Shaping an antibody Fv against a DUF2442 protein

A phenylalanine juts from a helix on our target, a DUF2442 domain-containing protein from the Bacteroidota/Chlorobiota group. It lies in an aromatic patch beside a strand where aspartates alternate with aromatic residues.

The target sequence: MVSITNYYLKGDKKIHFYFSDGTDKTIDFDSFIGDDDLSQPLSDHAYFQKVALYENGRGIYWPNDYDFCPDFLHQYEADEKIMVKDHN

The starting Fv: VH: EVQLLESGGGLVQPGGSLRLSCAASGFTFSKYTMSWVRQAPGKGLEWVSAIMGYVDLTYYADSVKGRFTISRDNSKNTLYLQMNSLRAEDTAVYYCVKLLKKGGYPGNNYFDSWGRGTTVTVSS VL: QSVLTQPPSVSEAPGQRVTIACSGSSSNVRIRGVSWYQQLPGKAPTLLIYYADRRASGVSDRFSGSKSGTSASLAISGLQSEDEADYYCAAYDDSSDSNVFGGGTKVTVL

Folding the sequences together gives this model.
Amino acid sequence: MVSITNYYLKGDKKIHFYFSDGTDKTIDFDSFIGDDDLSQPLSDHAYFQKVALYENGRGIYWPNDYDFCPDFLHQYEADEKIMVKDHN
Amino acid sequence: EVQLLESGGGLVQPGGSLRLSCAASGFTFSKYTMSWVRQAPGKGLEWVSAIMGYVDLTYYADSVKGRFTISRDNSKNTLYLQMNSLRAEDTAVYYCVKLLKKGGYPGNNYFDSWGRGTTVTVSS
Amino acid sequence: QSVLTQPPSVSEAPGQRVTIACSGSSSNVRIRGVSWYQQLPGKAPTLLIYYADRRASGVSDRFSGSKSGTSASLAISGLQSEDEADYYCAAYDDSSDSNVFGGGTKVTVL
């Protein structure tokens, strides 16, 4: 179990995270945006910037209750984007 | 339309094992958290386990931790629950549930679509 | 036990309004993400309300949700015989890192 010790918006739909185990990574949230009521608002840049951190670094959330836990963010790999780059 | 069809329920002795399956269709299975929720006869709902979309993170209620294993096969759009060391108190209808949010959190999510359930009876 | 407390039953005449309370505690349960489920007799549950006050797709506007402090409420206006069911609230319990359901409320239409 990890927590988020810090984060910053890296432009567009990217957030850089620092975790309690000393690791860090950038995640592109474009991968989670679809047509559904919870994720679609993230397509708006101004709305995306409203991301906030839960108490004690227990996750991030947006005003409409779309949220991500630290363990998910820590384990997430952008395989689809990596695969596209690898095959070019 | 979302369809969830549970199978694999039945009668089993205490200490026995059973494997439940849930065939899913109508949504991008790999992106959604899936869960098992159970209901003992005449009782309320009890969350059992969840497995996240996108990653191999699994979560269990304390009452089943160490005995039950949730898993998924995204190539077959199938959710599983392996139940070992079964006890009388595990007797229930087991529902396969698709959660509303893609990825994200195992909790603070919503039980969007439910299967019809499969019955597990643990009896001597 | 139920971390979320609901009355075991409520009753009212057709056309009237009923409310169902779902009470958590400030130290254990986040009501922000409360959801409500209807279970018709012999059927699987269905999602009615999520995020405390948003109706799921296809749910009548006779159903509404609200929250205040560590409590949430489901209201059914214009009560009809097809509303006879068990109703459950659900939320996330931070202390156990688990989903929890209330004990359920049986609604009877008189």

Every structure and outcome here is a model's prediction, and none comes from an experiment. Binder residues carry H: or L: for the heavy or light chain, numbered sequentially along each; target residues have no prefix.

At the start, CDR-H2 covers that phenylalanine, F72, while CDR-H3 runs along D65 to C69 and CDR-L2 rests against N64. Each design is made from, and compared with, the best one so far, which I call the template.

1. Introduced into the starting Fv, L:G33S and L:Y51E produce a predicted gain in binding. The CDR-L1 serine hydrogen-bonds to D65, where glycine offered nothing, and the CDR-L2 glutamate keeps N64 while trading D65 for L38. A small hydroxyl suits a carboxylate, though I can't divide the credit between the swaps. This becomes the template.

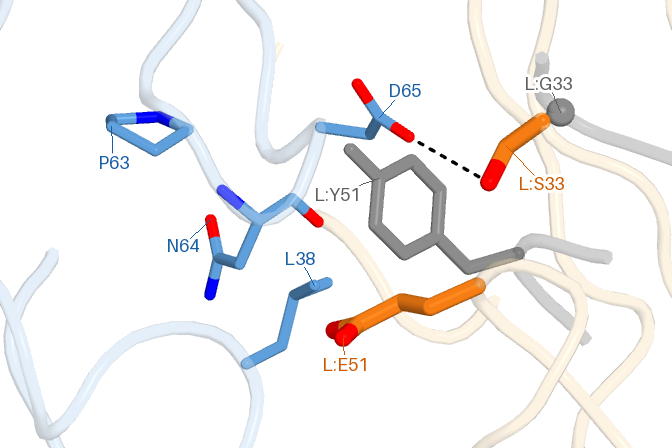
L:Y51E and L:G33S, old side chains gray and new ones orange, with target L38, P63, N64 and D65 in blue. Only one of the repeated predictions is pictured each time, with dashes for its possible hydrogen bonds; a bond that most other predictions lack is treated as absent in the text.

2. The model suggests that H:T28D with L:D97G leaves affinity about where it was. H:28, in CDR-H1, is off the interface either way. The CDR-L3 glycine gives up a salt bridge to R58, so that pair seems dispensable, unless a regained backbone bond from H:K102 to Y66 compensates. The template stays.

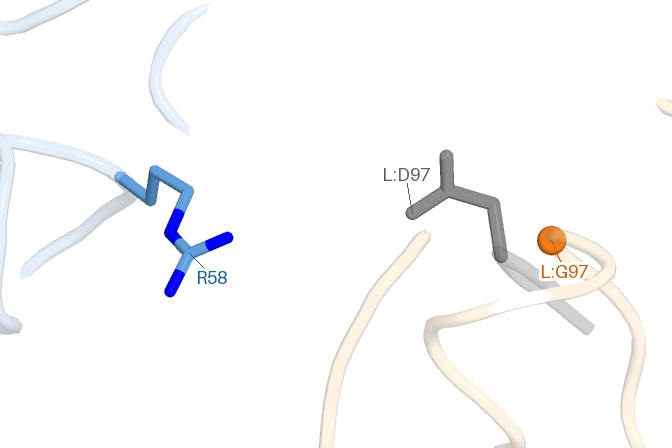
L:D97G with target R58.

3. Introduce H:G103A and L:Y50R and what you get is a predicted decline in binding. The framework arginine pairs with D37, but the CDR-H3 alanine, now against F68 and F72, loses glycine's main-chain hydrogen bond to C69. I suspect the loop needs glycine's flexibility to lie properly here. Neither swap is kept.

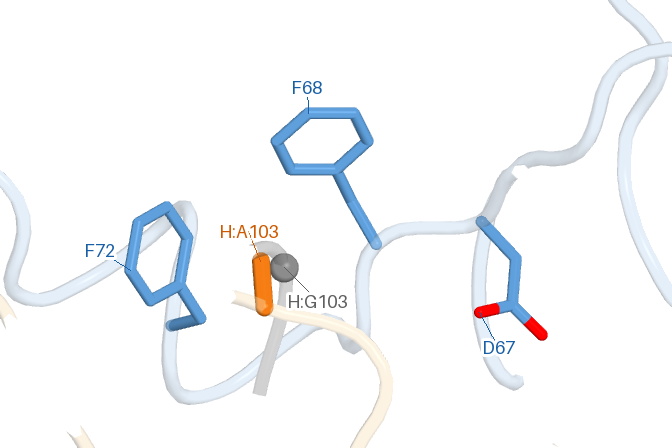
H:G103A with target D67, F68 and F72.

4. With H:L100I, H:K101R and L:Y50I, the modelled Fv appears to bind far less tightly. H:I100 still meets L38. H:R101 reaches L38 and the D65 backbone but lacks lysine's salt bridge to D67, and L:I50 loses a glancing touch on D37. Branching and added bulk may unsettle this stretch of CDR-H3.

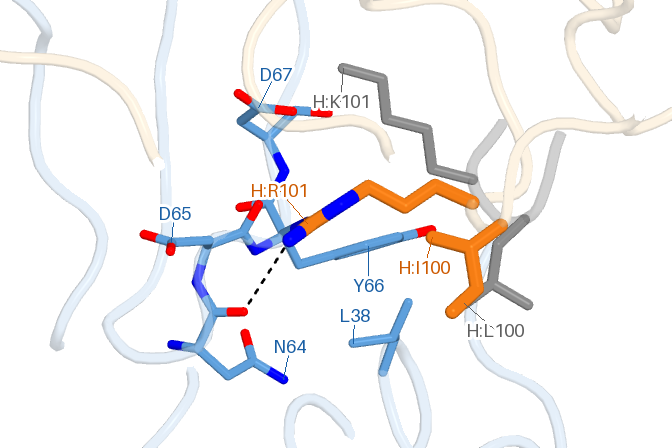
H:K101R and H:L100I with target L38 and N64 through D67.

5. In the template, H:L100F and H:Y110T produce a large loss in computed binding. Phenylalanine maintains leucine's contact with L38, but threonine no longer reaches it as tyrosine did. H:N108 also loses backbone-mediated bonds to D65 and D67, so remodelling the two flanks of CDR-H3 may disturb the loop between them.

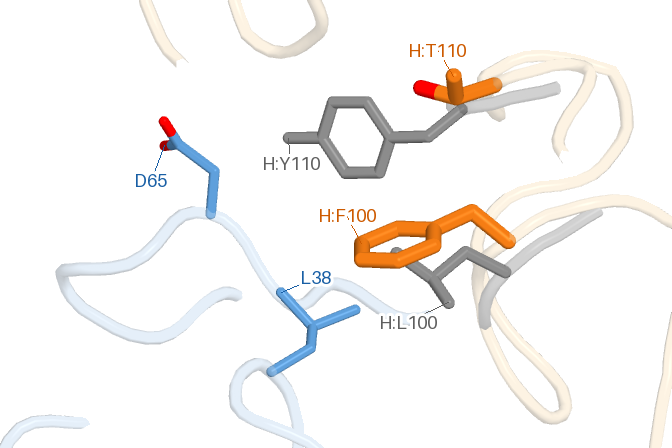
H:L100F and H:Y110T with target L38 and D65.

6. The model suggests that H:S30N, H:G53R and H:Y54F leave affinity much lower than before. H:30 stays clear of the target. In CDR-H2, arginine leans on F72, which glycine only grazed, while H:F54 retains Y76 but lets go of F32 and F72. Either the arginine displaces the ring or the missing hydroxyl helped position it; I can't tell which.

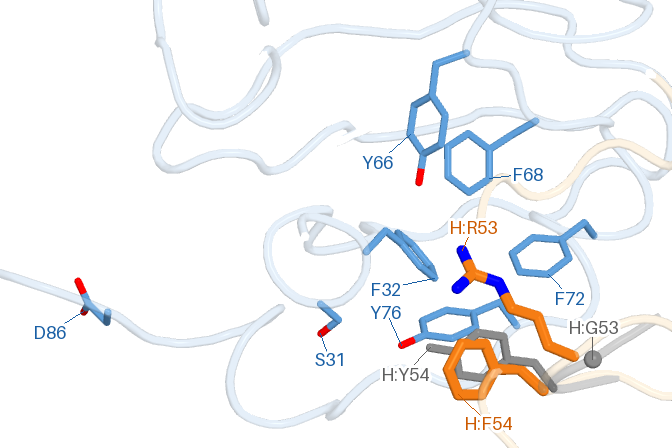
H:Y54F and H:G53R with target residues including F32, F72 and Y76.

7. Make H:F27H, H:T28K and L:S33H, and predicted binding declines. L:H33 hydrogen-bonds to D65 as serine did, and neither CDR-H1 position touches the target. Elsewhere, H:L100 leaves L38, and H:N108 loses its bonds to target Y54 and the D65 backbone. The larger histidine may crowd its neighbours, or losing H:F27 may loosen the heavy chain's own packing.

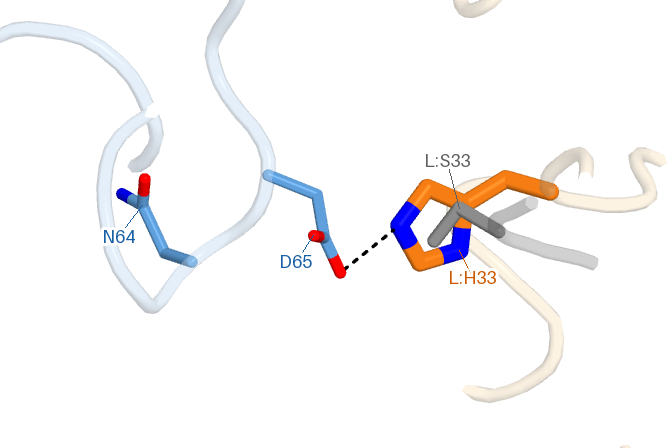
L:S33H with target N64 and D65.

8. With L:R54L and L:D97F, the Fv is predicted to bind much less tightly. The salt bridges from L:R54 to D37 and from L:D97 to R58 disappear, and neither hydrophobic replacement finds the target. Design 2 shed the R58 bridge without evident cost, so suspicion falls on losing the CDR-L2 arginine or on accommodating the phenylalanine.

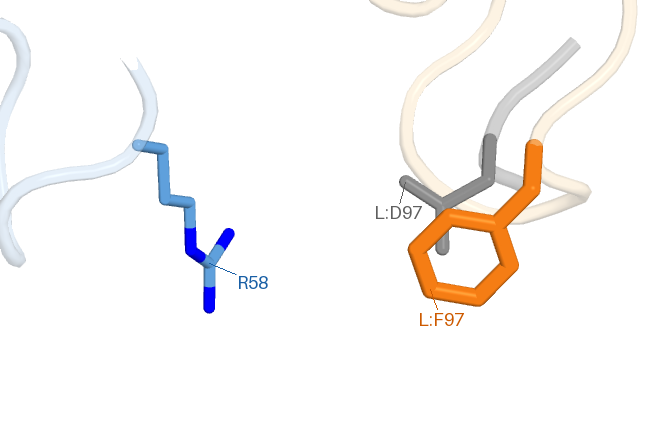
L:D97F with target R58.

9. Introduced together, H:M52Y and H:K101I produce a large predicted loss in binding. Tyrosine sits on F72 as methionine did. Isoleucine keeps Y66 and adds L38 but cannot pair with D67, and H:L100 slips off L38. A branched residue may compete with that neighbour, though the stiff ring in CDR-H2 could equally be responsible.

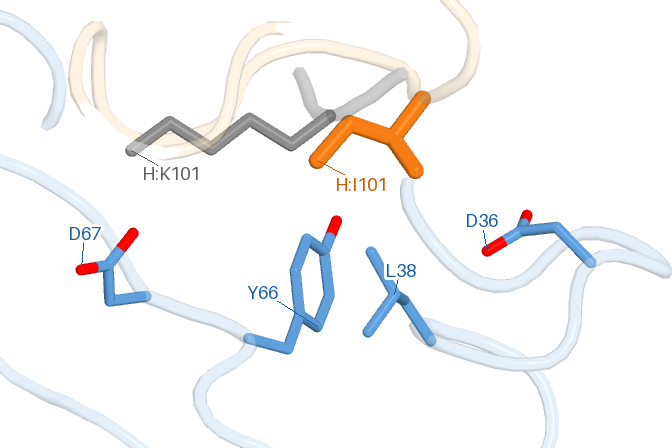
H:K101I with target D36, L38, Y66 and D67.

10. The model suggests that H:F29H, H:G103S and L:R32L leave affinity far lower. H:29 makes no contact. H:S103 finds F32, F68 and a hydrogen bond to Y66 but, like alanine, forfeits the main-chain bond to C69. In CDR-L1, leucine cannot replace arginine's hydrogen bond to target Y54 or its salt bridge to D67. Either loss could matter.

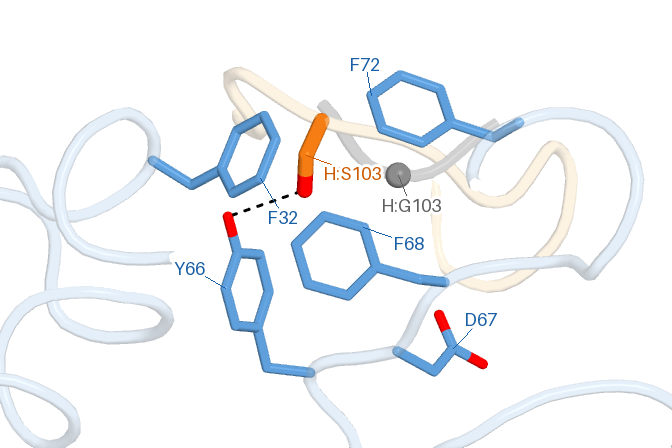
H:G103S with target F32, Y66, D67, F68 and F72.

11. Introduce H:S30N, L:R32Y and L:E51D and you get a steep decline in computed binding. H:30 remains out of contact, and L:Y32 loses arginine's hold on target Y54 and D67. The shorter acid at L:51 leaves L38 and N64 and ends up beside D65, where the like charges probably repel.

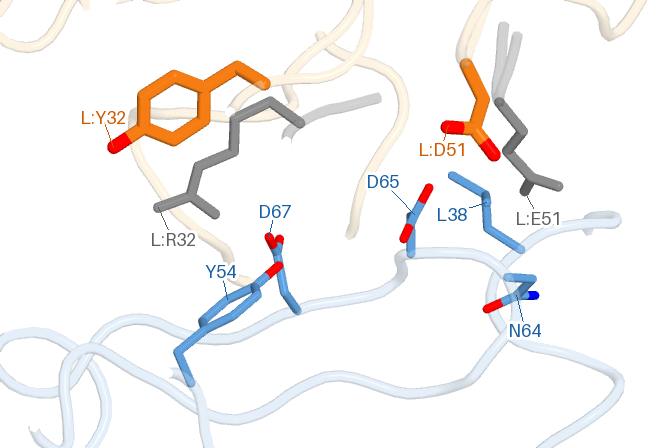
L:E51D and L:R32Y with target L38, Y54, N64, D65 and D67.

12. With H:K101R and H:P106Y, the modelled Fv appears to bind far less tightly. This time arginine preserves the D67 salt bridge, so that bridge is no guarantee of a good result. Tyrosine loses proline's contact with C69, and presumably the bend that proline imposes on CDR-H3. Arginine's size may also contribute.

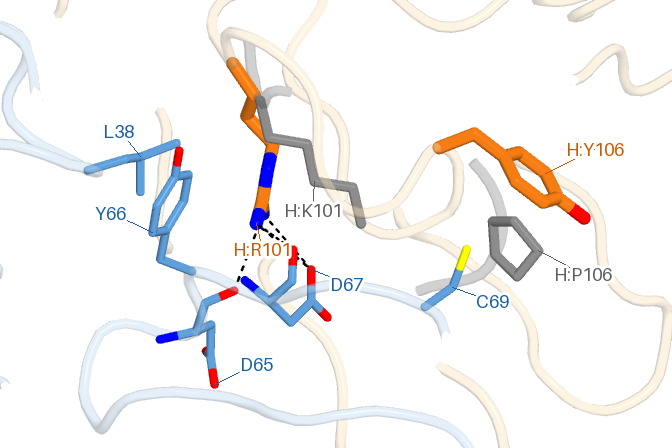
H:K101R and H:P106Y with target L38, D65, Y66, D67 and C69.

13. Put into the template, H:Y59E and L:R32K produce a predicted loss in binding. The CDR-H2 glutamate gives up a faint contact with D71. Lysine merely brushes D65, missing arginine's partners Y54 and D67, although L:R30 picks up the latter. Positive charge alone may not substitute for the broad hydrogen-bonding edge of a guanidinium group.

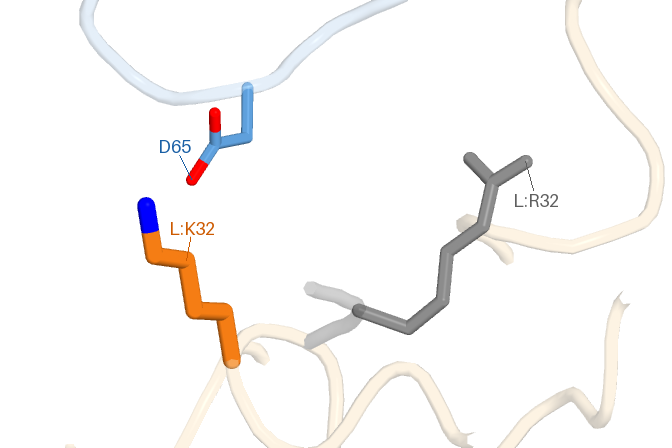
L:R32K with target D65, the old binder laid onto the new pose.

14. The model suggests that H:T28Y and H:N108S leave affinity much lower. H:28 again touches nothing. In CDR-H3, asparagine lay against D67 and bonded to it, to target Y54 and to the D65 backbone; serine keeps only a hydrogen bond to D67. The smaller side chain probably fits this stretch of strand less snugly.

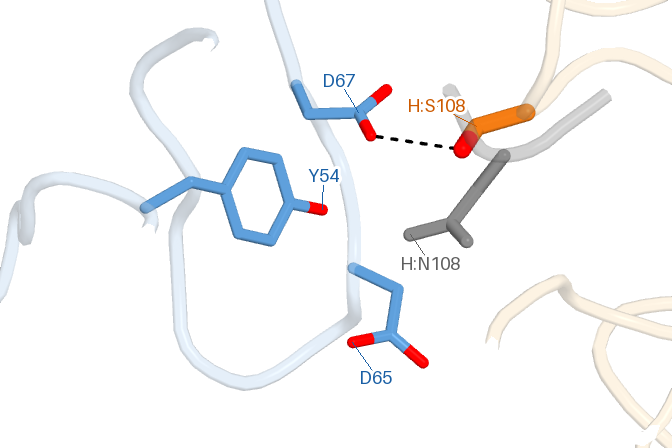
H:N108S with target Y54, D65 and D67.

15. Introduce H:K31G, H:K101A and L:E51Y and what you get is a predicted improvement in binding. H:31 is off the interface. H:A101 tucks against L38 and Y66, and the restored L:Y51 lies on N64 and D65, hydrogen-bonding to the P63 backbone. The gain comes despite losing lysine's D67 bridge and several H:N108 bonds, so fit may matter more than charge at H:101. All three swaps enter the template.

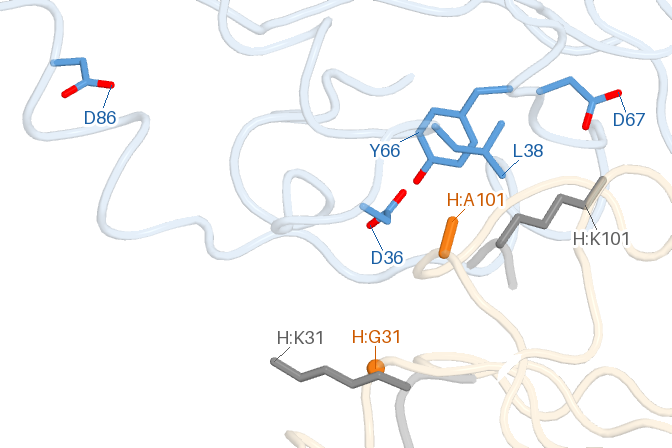
H:K101A and H:K31G with target D36, L38, Y66, D67 and D86.

16. With H:L57Q, L:R32M and L:Y50F, the Fv is predicted to bind far less tightly. No reliable arrangement of the complex emerges, so I can only say what is removed: a leucine spanning D71, F72 and Q75, an arginine paired with D67, and a tyrosine hydrogen-bonded to D37. The template stands.

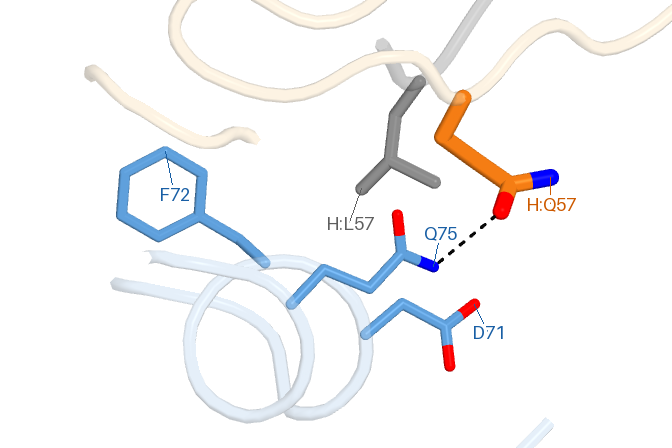
H:L57Q with target D71, F72 and Q75.

17. Introduced into the template, H:L100R and L:Y51F produce a loss in computed binding. Arginine touches D36 without forming a salt bridge and abandons L38, a more natural partner for leucine. L:F51 moves from P63, N64 and D65 to L38, and L:S33 loses its bond to D65. The hydroxyl may be what holds an aromatic ring in place here.

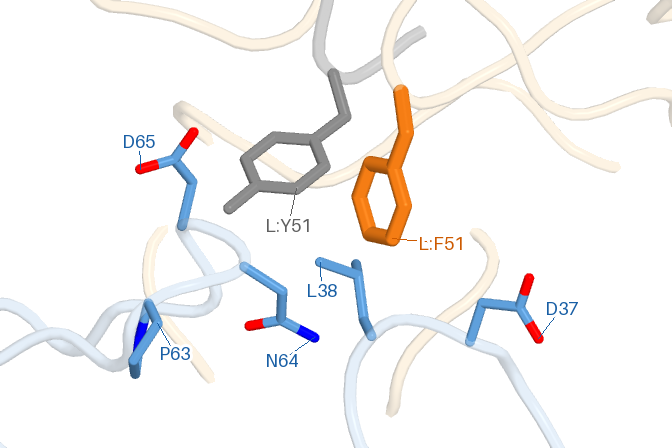
L:Y51F with target D37, L38, P63, N64 and D65.

18. The model suggests that L:V34A and L:R55Y leave affinity higher than before. Neither position, in CDR-L1 and CDR-L2 respectively, contacts the target before or after. The pose shifts: H:N108 settles onto D65 and regains its bond to that backbone, while H:Y105 loses a backbone bond to D67. The effect looks indirect, and the contacts don't fully explain it. Both swaps are kept.

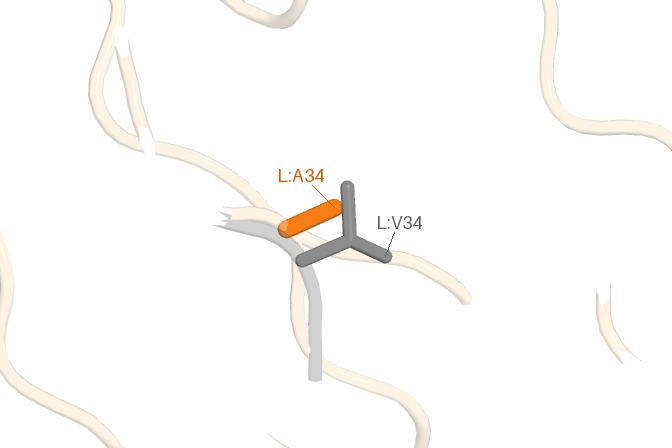
L:V34A, with no target residue near enough to draw.

Design 18 is the best overall, with a confidently modelled interface and far better predicted binding than the start. It carries H:K31G, H:K101A, L:G33S, L:V34A and L:R55Y, with L:51 back at its original tyrosine.

Its sequence: VH: EVQLLESGGGLVQPGGSLRLSCAASGFTFSGYTMSWVRQAPGKGLEWVSAIMGYVDLTYYADSVKGRFTISRDNSKNTLYLQMNSLRAEDTAVYYCVKLLAKGGYPGNNYFDSWGRGTTVTVSS VL: QSVLTQPPSVSEAPGQRVTIACSGSSSNVRIRSASWYQQLPGKAPTLLIYYADRYASGVSDRFSGSKSGTSASLAISGLQSEDEADYYCAAYDDSSDSNVFGGGTKVTVL

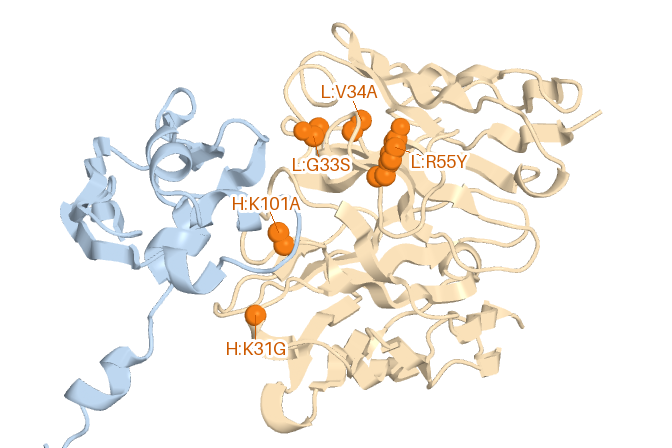
The whole final complex, target pale blue and binder pale orange, with side chains that differ from the start as orange spheres.

The predictions favor a hydrophobic cover over F72 and its neighbours, supplied by H:M52, H:Y54, H:V55 and H:L57. Around L38 they favor H:L100, the aromatic H:Y110 and a small residue at H:101. Along the strand, CDR-H3 does best bonding through its backbone at H:K102 and H:G104, with glycine at H:103, H:P106 on C69 and H:N108 across D65 and D67. From the light chain they favor hydroxyl donors: L:S33 for D65, L:Y50 for D37 and L:Y51 for the P63 backbone. Arginine also looks worth keeping at L:32, since every design replacing it fares worse, although it is not among the final contacts.

Because the swaps come in groups, these preferences are inferences. With that caution, the predictions argue against adding a side chain at H:103, putting arginine or isoleucine at H:101, shortening H:N108 or placing an acid right beside D65. Nor do they reward adding positive charge simply because the site is acidic: they favor close packing and well-placed hydrogen bonds.